# Design review: a minibinder for a DUF5615 protein

The target is a DUF5615 domain-containing protein from a Thermoproteota archaeon.

Target sequence: MVKTKTKKAKKRYLTLFFFDRTVPRELYYSIQRRLNIMGYGAVWQPNSAIKNVRSYEKIIEYCIRRDIRVIATFDKKFEYTTADMERKIKILKLKGGRQKTINKIIGKLFQVYHALKQVES

Starting binder sequence: HYTPQQRALIKELKRMLRFFKKEEELGLDDEDSVPYAGVIESFRYVLAKLGMPPEQVEEVLAEIAAEIEAEFQ

This is the structural model for those sequences.
Amino acid sequence: MVKTKTKKAKKRYLTLFFFDRTVPRELYYSIQRRLNIMGYGAVWQPNSAIKNVRSYEKIIEYCIRRDIRVIATFDKKFEYTTADMERKIKILKLKGGRQKTINKIIGKLFQVYHALKQVES
Amino acid sequence: HYTPQQRALIKELKRMLRFFKKEEELGLDDEDSVPYAGVIESFRYVLAKLGMPPEQVEEVLAEIAAEIEAEFQ
Repeated sequence: MVKTKTKKAKKRYLTLFFFDRTVPRELYYSIQRRLNIMGYGAVWQPNSAIKNVRSYEKIIEYCIRRDIRVIATFDKKFEYTTADMERKIKILKLKGGRQKTINKIIGKLFQVYHALKQVES
Repeated sequence: HYTPQQRALIKELKRMLRFFKKEEELGLDDEDSVPYAGVIESFRYVLAKLGMPPEQVEEVLAEIAAEIEAEFQ
């Protein structure tokens, strides 16, 4: 049987952001929905192939391989493991507090991404 | 004349810009702050990515900015 797939449901998000396991589910999905409205995609570690990975180096390498440019985390110990990683990906340390944090988080994601782009030029 | 997706995006842009305009007016400029102008730049790319022509992108942003500026008079 010949199937005609004329659907054009290729909603492509530019997946630039990664949220590690320290980011609560509800916070992640709230941010993801708003990023999707803006055409951007995100990955949450518990939904990913690396859901059980604990090594910061392996998490960062996974993100770099997928062209993810920003990692957001509440983990204060999340650090680069090599000097060259900082040129390829940024780590955004999130702070506690819940009032107005979603707007600030989204704004910081874009700010940090733009700072990375400026270094690369 | 906007699609539903464009309307949702414009609503989201206004929500974000109002928040950062308020922070600018209150002088909340610390390491966690994002400049209002930088948010406008990010939204220029977002509107263009959704296929809006450059002239229309600038018109939409100018209209949103004017609306928000009037709100803070």

All structures and binding changes here are computed rather than measured, reflecting how a prediction rates each variant's interface.

## Helix 1 and the loop around target Lys104

Step 1 makes the replacement E23D in binder helix 1, where Glu23 forms a salt bridge with target Lys104. The variant ranks worse, so the starting design remains the parent sequence. Asp23 only grazes Lys104, and binder Met16 loses contact with target Asn103. Aspartate keeps the charge but is one carbon shorter, so reach may matter, though the lost salt bridge need not be the cause.

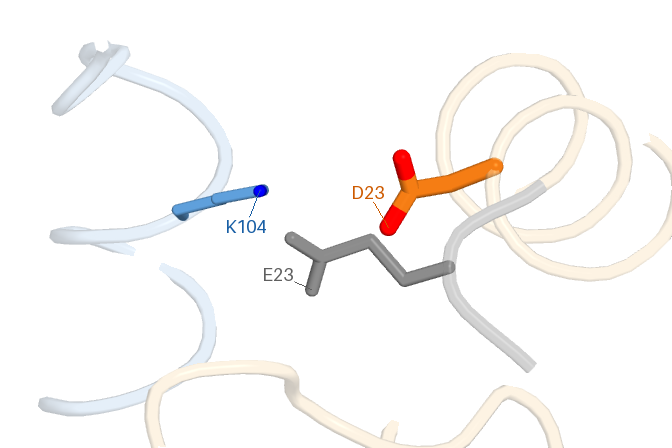
E23D beside target Lys104, with the old side chain in gray, the new one in orange and target residues in blue. The close-ups each come from a single predicted structure, whose polar contacts are dashed; a bond that most other predictions lack is treated as absent in the text.

Step 2 tries F19L, one helical turn away, where binder Phe19 rests against target Lys100, Asn103 and Lys104. The calculation strongly disfavors it. No reliable bound arrangement emerges, so the new contacts are unknown. A broad aromatic ring probably covers the hydrocarbon stems of the lysines in a way that leucine cannot.

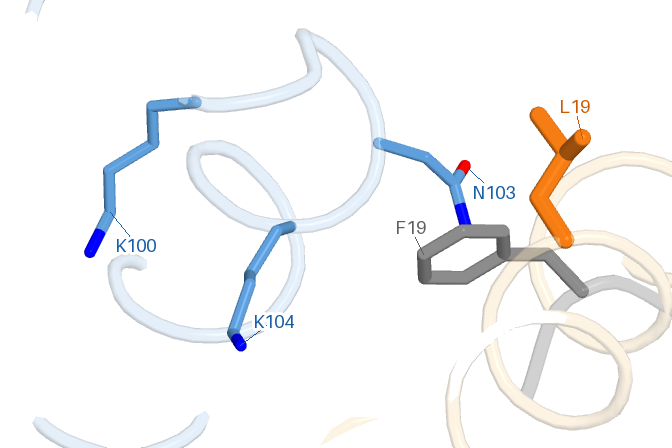
F19L with target Lys100, Asn103 and Lys104.

Step 3, F19I + F20W, changes the same ring along with binder Phe20, which lies against target Gly107. This variant is expected to be a much weaker binder. Again it cannot be placed on the target with confidence. Losing the Phe19 ring could be enough, as in step 2, so the effect of the bulkier tryptophan is unknown.

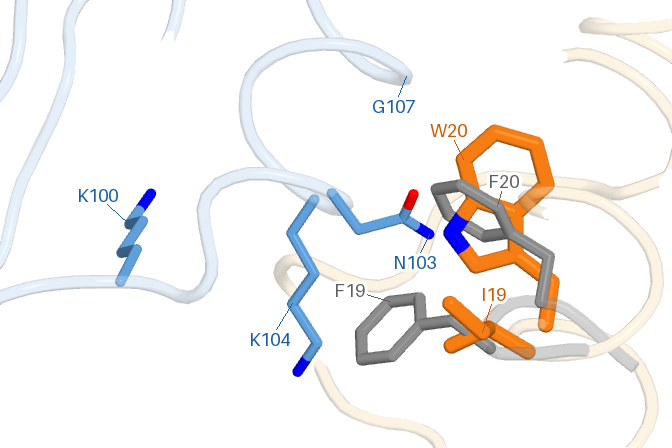
F19I + F20W with target Lys100, Asn103, Lys104 and Gly107.

Step 4 is V34T + K49R. Val34 in the binder's loop contacts target Gly107, Lys108 and Gln111, while Lys49 in helix 2 just reaches target Leu14. The pair underperforms in silico and is dropped. Arg49 settles against Leu14, but Thr34 keeps only a faint contact with Gln111, and helix 1 loses some packing. Trading a valine methyl for a hydroxyl may loosen the loop's fit, although the two effects are not separated.

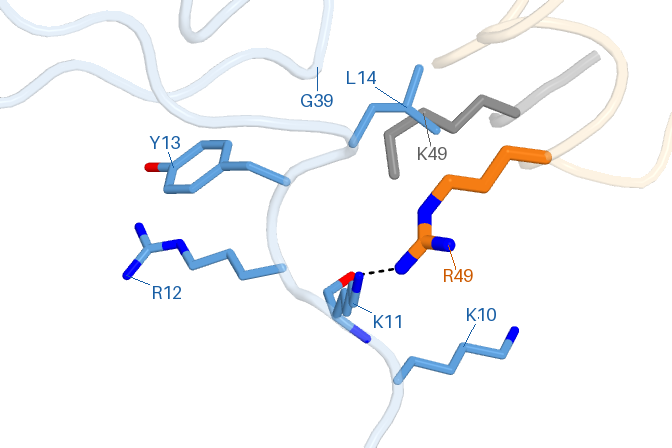
K49R near target Tyr13, Leu14 and Gly39.

Step 5 combines E12W + S33Q. Binder Glu12 lies against target Arg34, Ile37 and Met38 and forms a salt bridge with the arginine; binder Ser33 brushes target Lys108 and Gln111. The result ranks far worse. Without a dependable model of the complex, the cause is uncertain, but tryptophan removes a complementary charge and may be too large for the site.

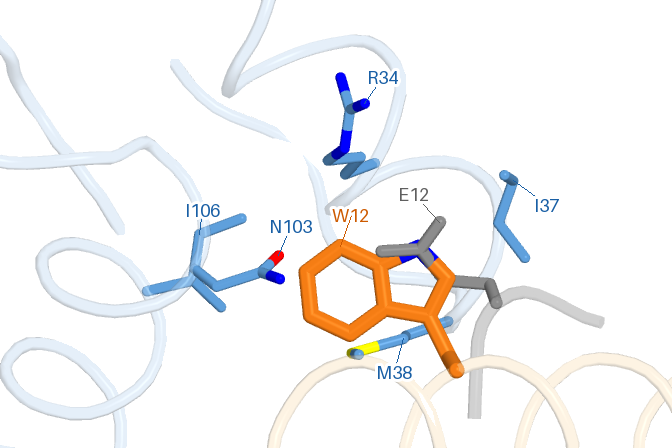
E12W with target Arg34, Ile37, Met38, Asn103 and Ile106.

## Helix 2 and target Phe110

Step 6 introduces S42L in helix 2, where binder Ser42 touches target Phe110. The replacement is predicted to stabilize the complex and joins the parent sequence. Leu42 reaches both Phe110 and target Met38, while binder Lys49 takes over from Val46 against target Tyr40. A larger nonpolar side chain likely fills the space between two hydrophobic residues better than serine does.

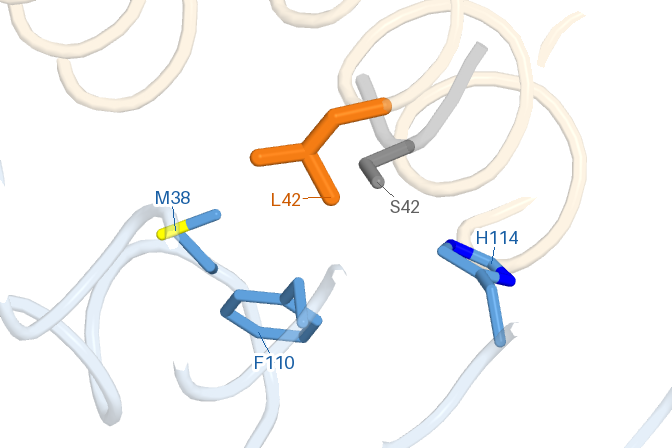
S42L with target Met38, Phe110 and His114.

Step 7 makes G38F + Y45E on the same helix. Binder Gly38 has no lasting contact with the target, and Tyr45 leans on target His114. The calculation strongly favors the pair, and both are carried forward. Phe38 covers target Phe110, Gln111 and His114, while Glu45 hydrogen-bonds to His114 and forms a salt bridge with target Lys117. Binder Lys49 also gains a hydrogen bond to the backbone of target Gly39. Added aromatic packing and complementary charge are both plausible contributors, and neither can be credited alone.

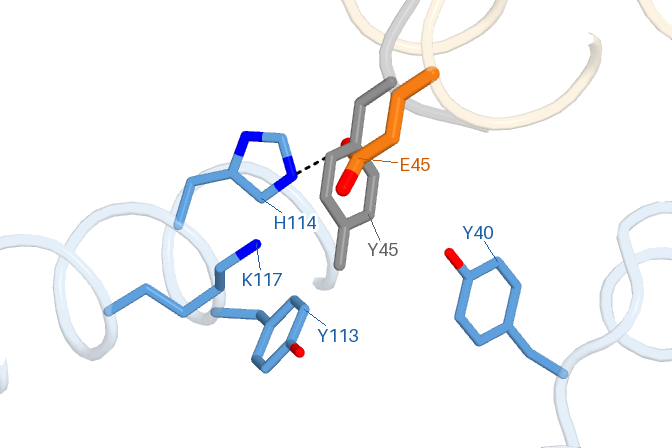
Y45E with target Tyr40, Tyr113, His114 and Lys117.

## The target's basic patches and the Gly39 edge

Step 8 tests F19R + D32L. Binder Phe19 now sits on target Thr101, Asn103 and Lys104, and Asp32 in the binder's loop forms a salt bridge with target Lys95. The pair is predicted to destabilize the complex severely. Arg19 hardly reaches Asn103, and Leu32 leaves Lys95 for Lys104. Losing the ring while making the binder more positive beside several lysines probably explains the drop.

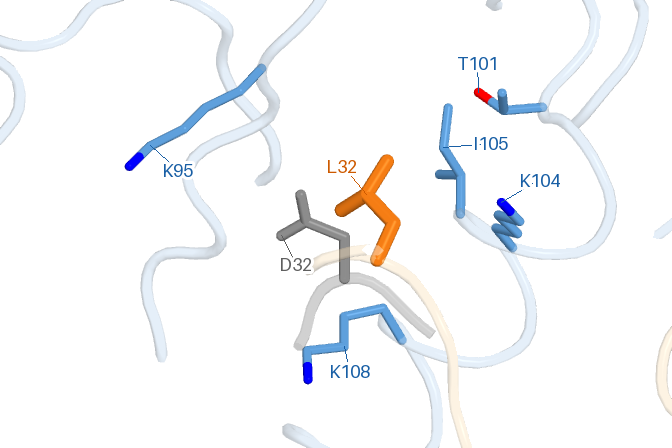
D32L among target Lys95, Thr101, Lys104, Ile105 and Lys108.

Step 9, F20T, shrinks binder Phe20, which at this stage touches target Asn103. The ranking hardly moves, and the parent sequence keeps phenylalanine. Thr20 makes no persistent target contact, suggesting that this ring contributes much less than its neighbor at position 19.

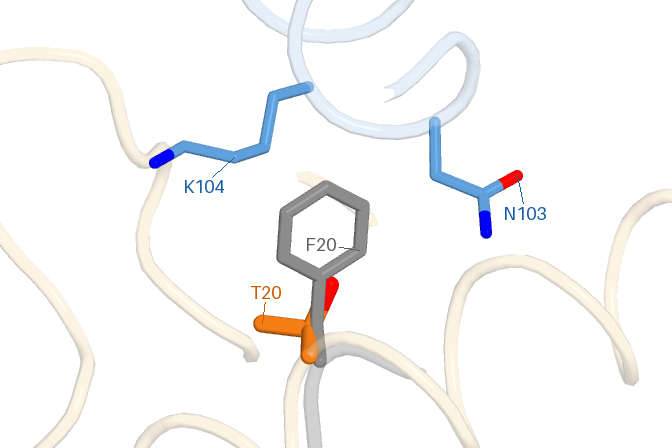
F20T beside target Asn103 and Lys104.

Step 10 pairs R15K + V39G. Binder Arg15 lies against target Arg34 despite their shared positive charge, while binder Val39 has no regular target partner. A weaker binder is expected. Lys15 only skims target Arg34 and Asn103, and binder Glu12 shifts its packing from target Arg34 and Met38 to Ile37. Lysine may lose a stacking interaction between the arginines, or glycine may loosen helix 2.

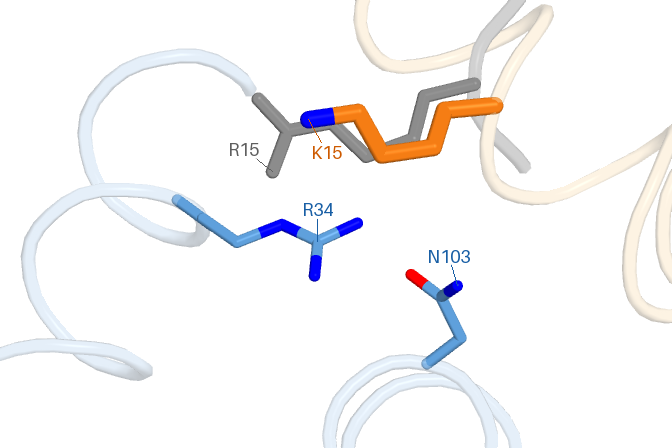
R15K beside target Arg34 and Asn103.

Step 11 makes F20R + K49H. Binder Phe20 contacts target Asn103; binder Lys49 rests on target Leu14 and Tyr40 and hydrogen-bonds to the Gly39 backbone. The variant underperforms by a wide margin in silico. Arg20 finds no stable partner, His49 makes only glancing contacts, and binder Leu42 loses target Met38. Repulsion between Arg20 and the target's nearby lysines is one possible cause.

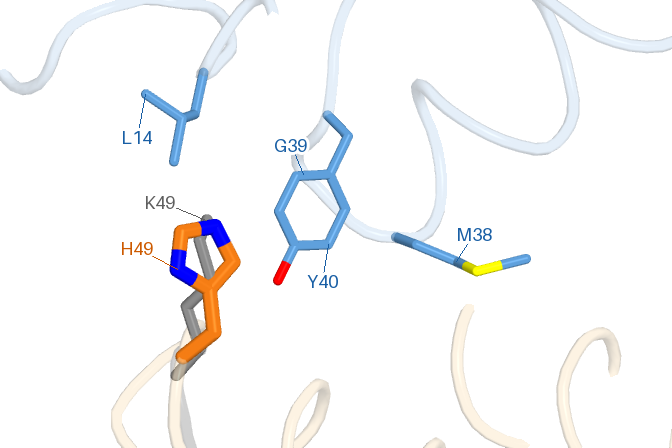
K49H, made alongside F20R, with target Leu14, Met38, Gly39 and Tyr40.

Step 12 applies K49H alone, replacing the same lysine at the target's Gly39 edge. It ranks level with the parent sequence and is not retained. His49 preserves the Leu14 and Tyr40 packing and the backbone hydrogen bond. The loss in step 11 therefore probably comes from Arg20, alone or in combination with histidine. Since threonine is tolerated at binder position 20, arginine's charge or length is a likelier cause than the missing ring.

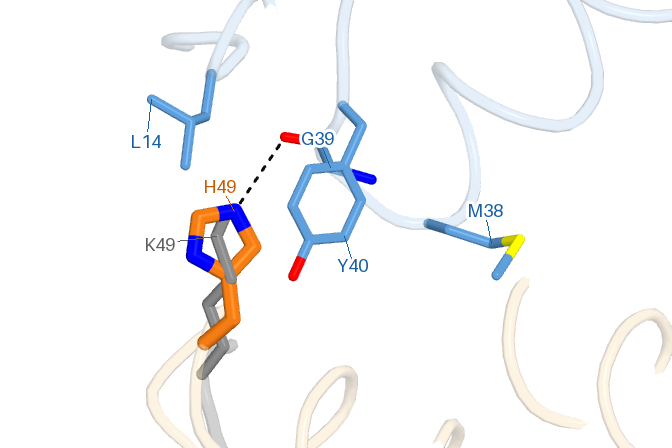
K49H alone with target Leu14, Met38, Gly39 and Tyr40.

Step 13 tries E23Q, neutralizing the binder glutamate that pairs with target Lys104. The calculation shows no clear preference, and Glu23 stays. Gln23 has little contact with Lys104, although binder Phe20 now rests on that lysine. The salt bridge appears dispensable, so aspartate's cost in step 1 may reflect its shorter length or poorer fit in a helix.

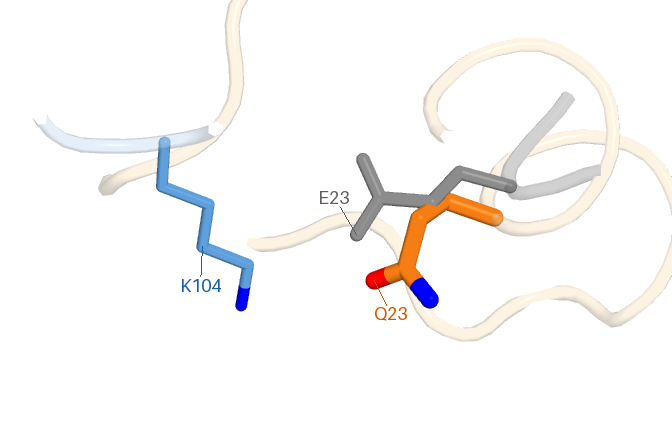
E23Q beside target Lys104.

Step 14 is D32L + F38A. Binder Asp32 pairs with target Lys95, and binder Phe38 covers target Phe110, Gln111 and His114. This combination is heavily disfavored by the calculation. Ala38 no longer engages the target, and Leu32 again moves to target Lys104. Uncovering the Phe110 patch is a likely cost, but D32L appears in step 8 as well and may share responsibility.

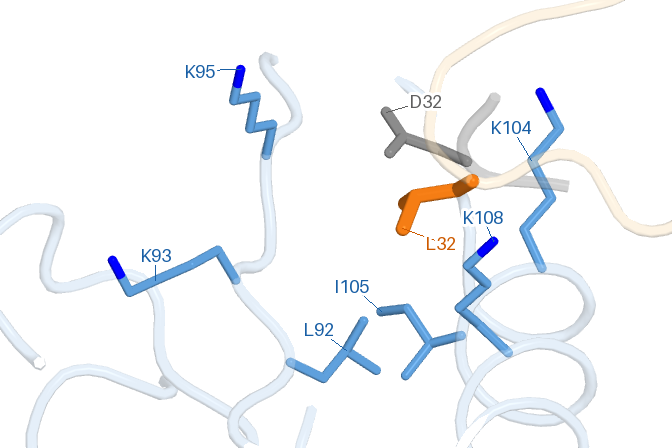
D32L with target Lys95, Lys104, Ile105 and Lys108.

## Around target Ile37, Met38 and Tyr40

Step 15 makes L9A + L13A in helix 1. Binder Leu9 touches target Met38, while Leu13 has no consistent target contact. The variant outperforms the parent sequence in silico, and both alanines are kept. Ala9 merely brushes target Ile37, and Ala13 stays out of contact. Elsewhere, binder Gln5 gains a hydrogen bond to the backbone of target Asn36, and binder Phe20 and Lys49 gain packing against target Lys104 and Gly39, respectively. Smaller side chains may let the helix settle differently, but the local contacts do not explain the gain.

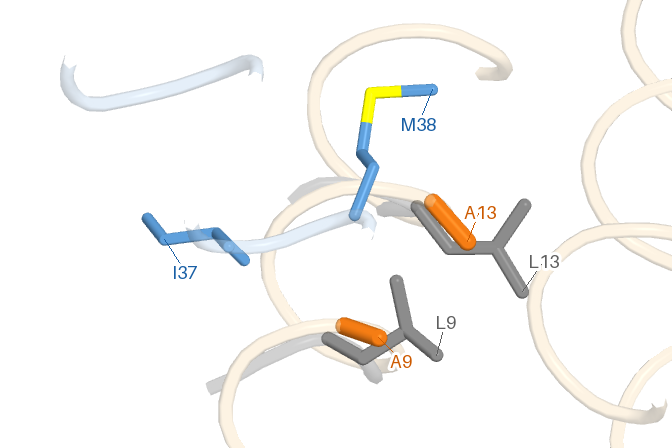
L9A + L13A near target Ile37 and Met38.

Step 16 tests K49L, where binder Lys49 now lies against target Gly39 and Tyr40. Predicted stability is essentially unchanged, and lysine stays. Leu49 holds both contacts, and binder Leu50 picks up target Met38. This edge seems not to require a positive charge.

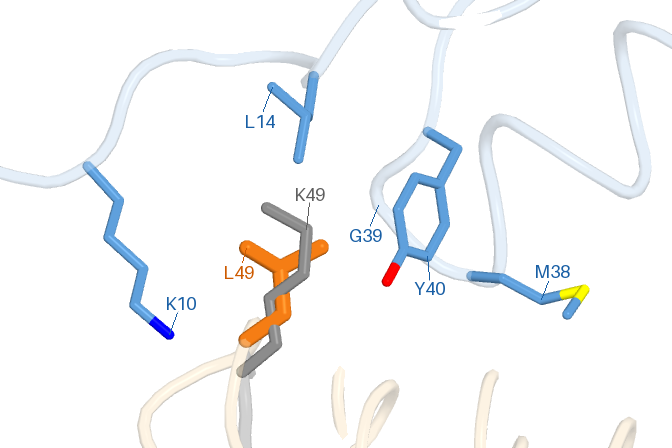
K49L with target Leu14, Met38, Gly39 and Tyr40.

Step 17 combines E12V + F38M. Binder Glu12 contacts target Met38 and forms a salt bridge with Arg34, while binder Phe38 spans target Phe110, Gln111 and His114. The variant is expected to bind about as well as the parent sequence and is not adopted. Val12 sits against target Ile37 and Met38, and the new methionine against target Gly107 and Gln111. Fresh nonpolar packing may compensate at each site, though one replacement could also be masking the other.

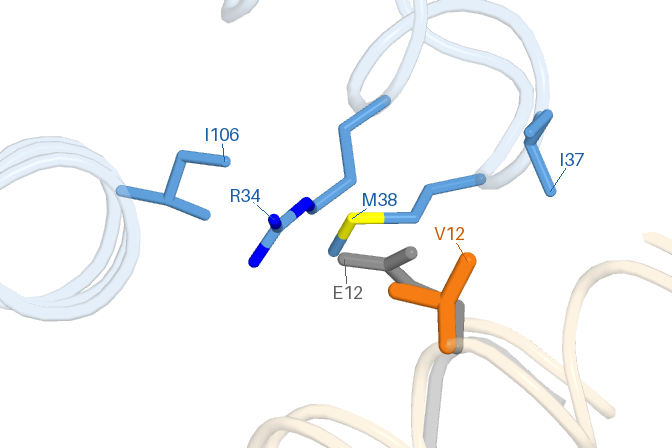
E12V with target Arg34, Ile37, Met38 and Ile106.

Step 18 makes R15W + D32E. Binder Arg15 rests on target Arg34, and binder Asp32 now only grazes target Lys104 and Lys108. The calculation rates the pair about even with the parent sequence, which stands. Trp15 keeps the Arg34 contact without the like charge, and Glu32 restores a salt bridge to target Lys95. Both look chemically suitable, and the contacts do not show why no gain follows.

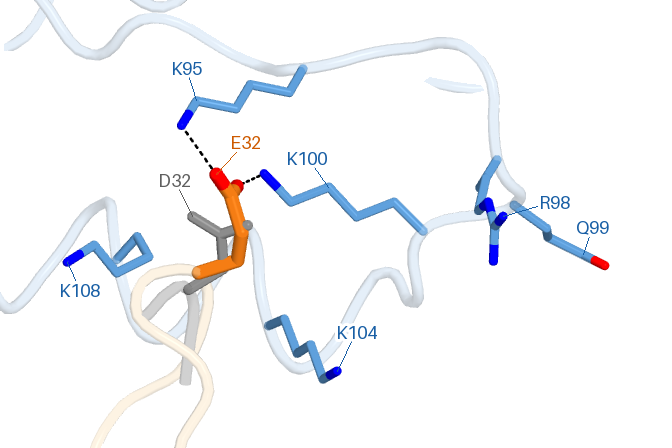
D32E with target Lys95, Arg98, Lys100, Lys104 and Lys108.

Step 19 tries E23Q + K49R, altering the binder's salt bridge to target Lys104 and its contact with target Gly39 and Tyr40. The ranking is about the same, and neither replacement is kept. Gln23 again has little contact with Lys104, while Arg49 lies against target Leu14 and Tyr40 and hydrogen-bonds to the Gly39 backbone. Arginine's apparent tolerance here makes V34T the likelier problem in step 4, although the parent sequence differs.

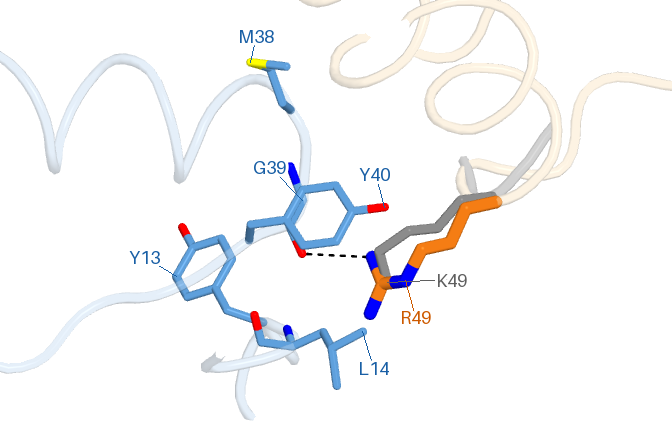
K49R with target Tyr13, Leu14, Met38, Gly39 and Tyr40.

## The interface as a whole

The best design comes from step 15. It carries L9A + L13A + G38F + S42L + Y45E, ranks far better than the start and has a confidently predicted interface.

Final binder sequence: HYTPQQRAAIKEAKRMLRFFKKEEELGLDDEDSVPYAFVIELFREVLAKLGMPPEQVEEVLAEIAAEIEAEFQ

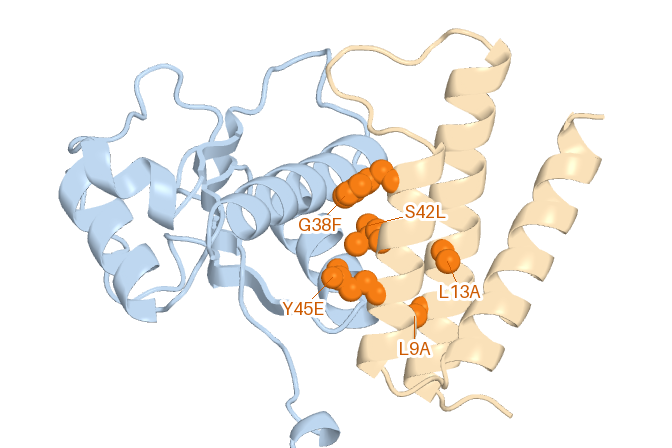
The final complex, with the target in pale blue, the binder in pale orange and side chains that differ from the start as orange spheres.

The predictions favor nonpolar coverage of two target regions. On binder helix 1, position 19 prefers phenylalanine against target Thr101, Asn103 and Lys104, and even leucine is a poor substitute. On helix 2, leucine at 42 bridges target Met38 and Phe110. A large hydrophobic residue at binder position 38, together with glutamate at 45, extends that coverage to target Gln111 and His114. Between the helices, binder Val34 is probably best retained, and alanines at 9 and 13 are favored as a pair.

There is more freedom at binder position 49, which accepts lysine, histidine, leucine and apparently arginine. Position 23 accepts glutamate or glutamine, and position 20 tolerates threonine. Individual salt bridges are an unreliable guide to the ranking.

The predictions argue against removing the binder's Phe19 ring, shortening position 23 to aspartate and, probably, placing arginine at 20 near the target's lysines. Tryptophan at 12, lysine at 15, leucine at 32, glutamine at 33, threonine at 34, alanine at 38 and glycine at 39 appear only in disfavored pairs, so each warrants caution although its individual cost is unknown.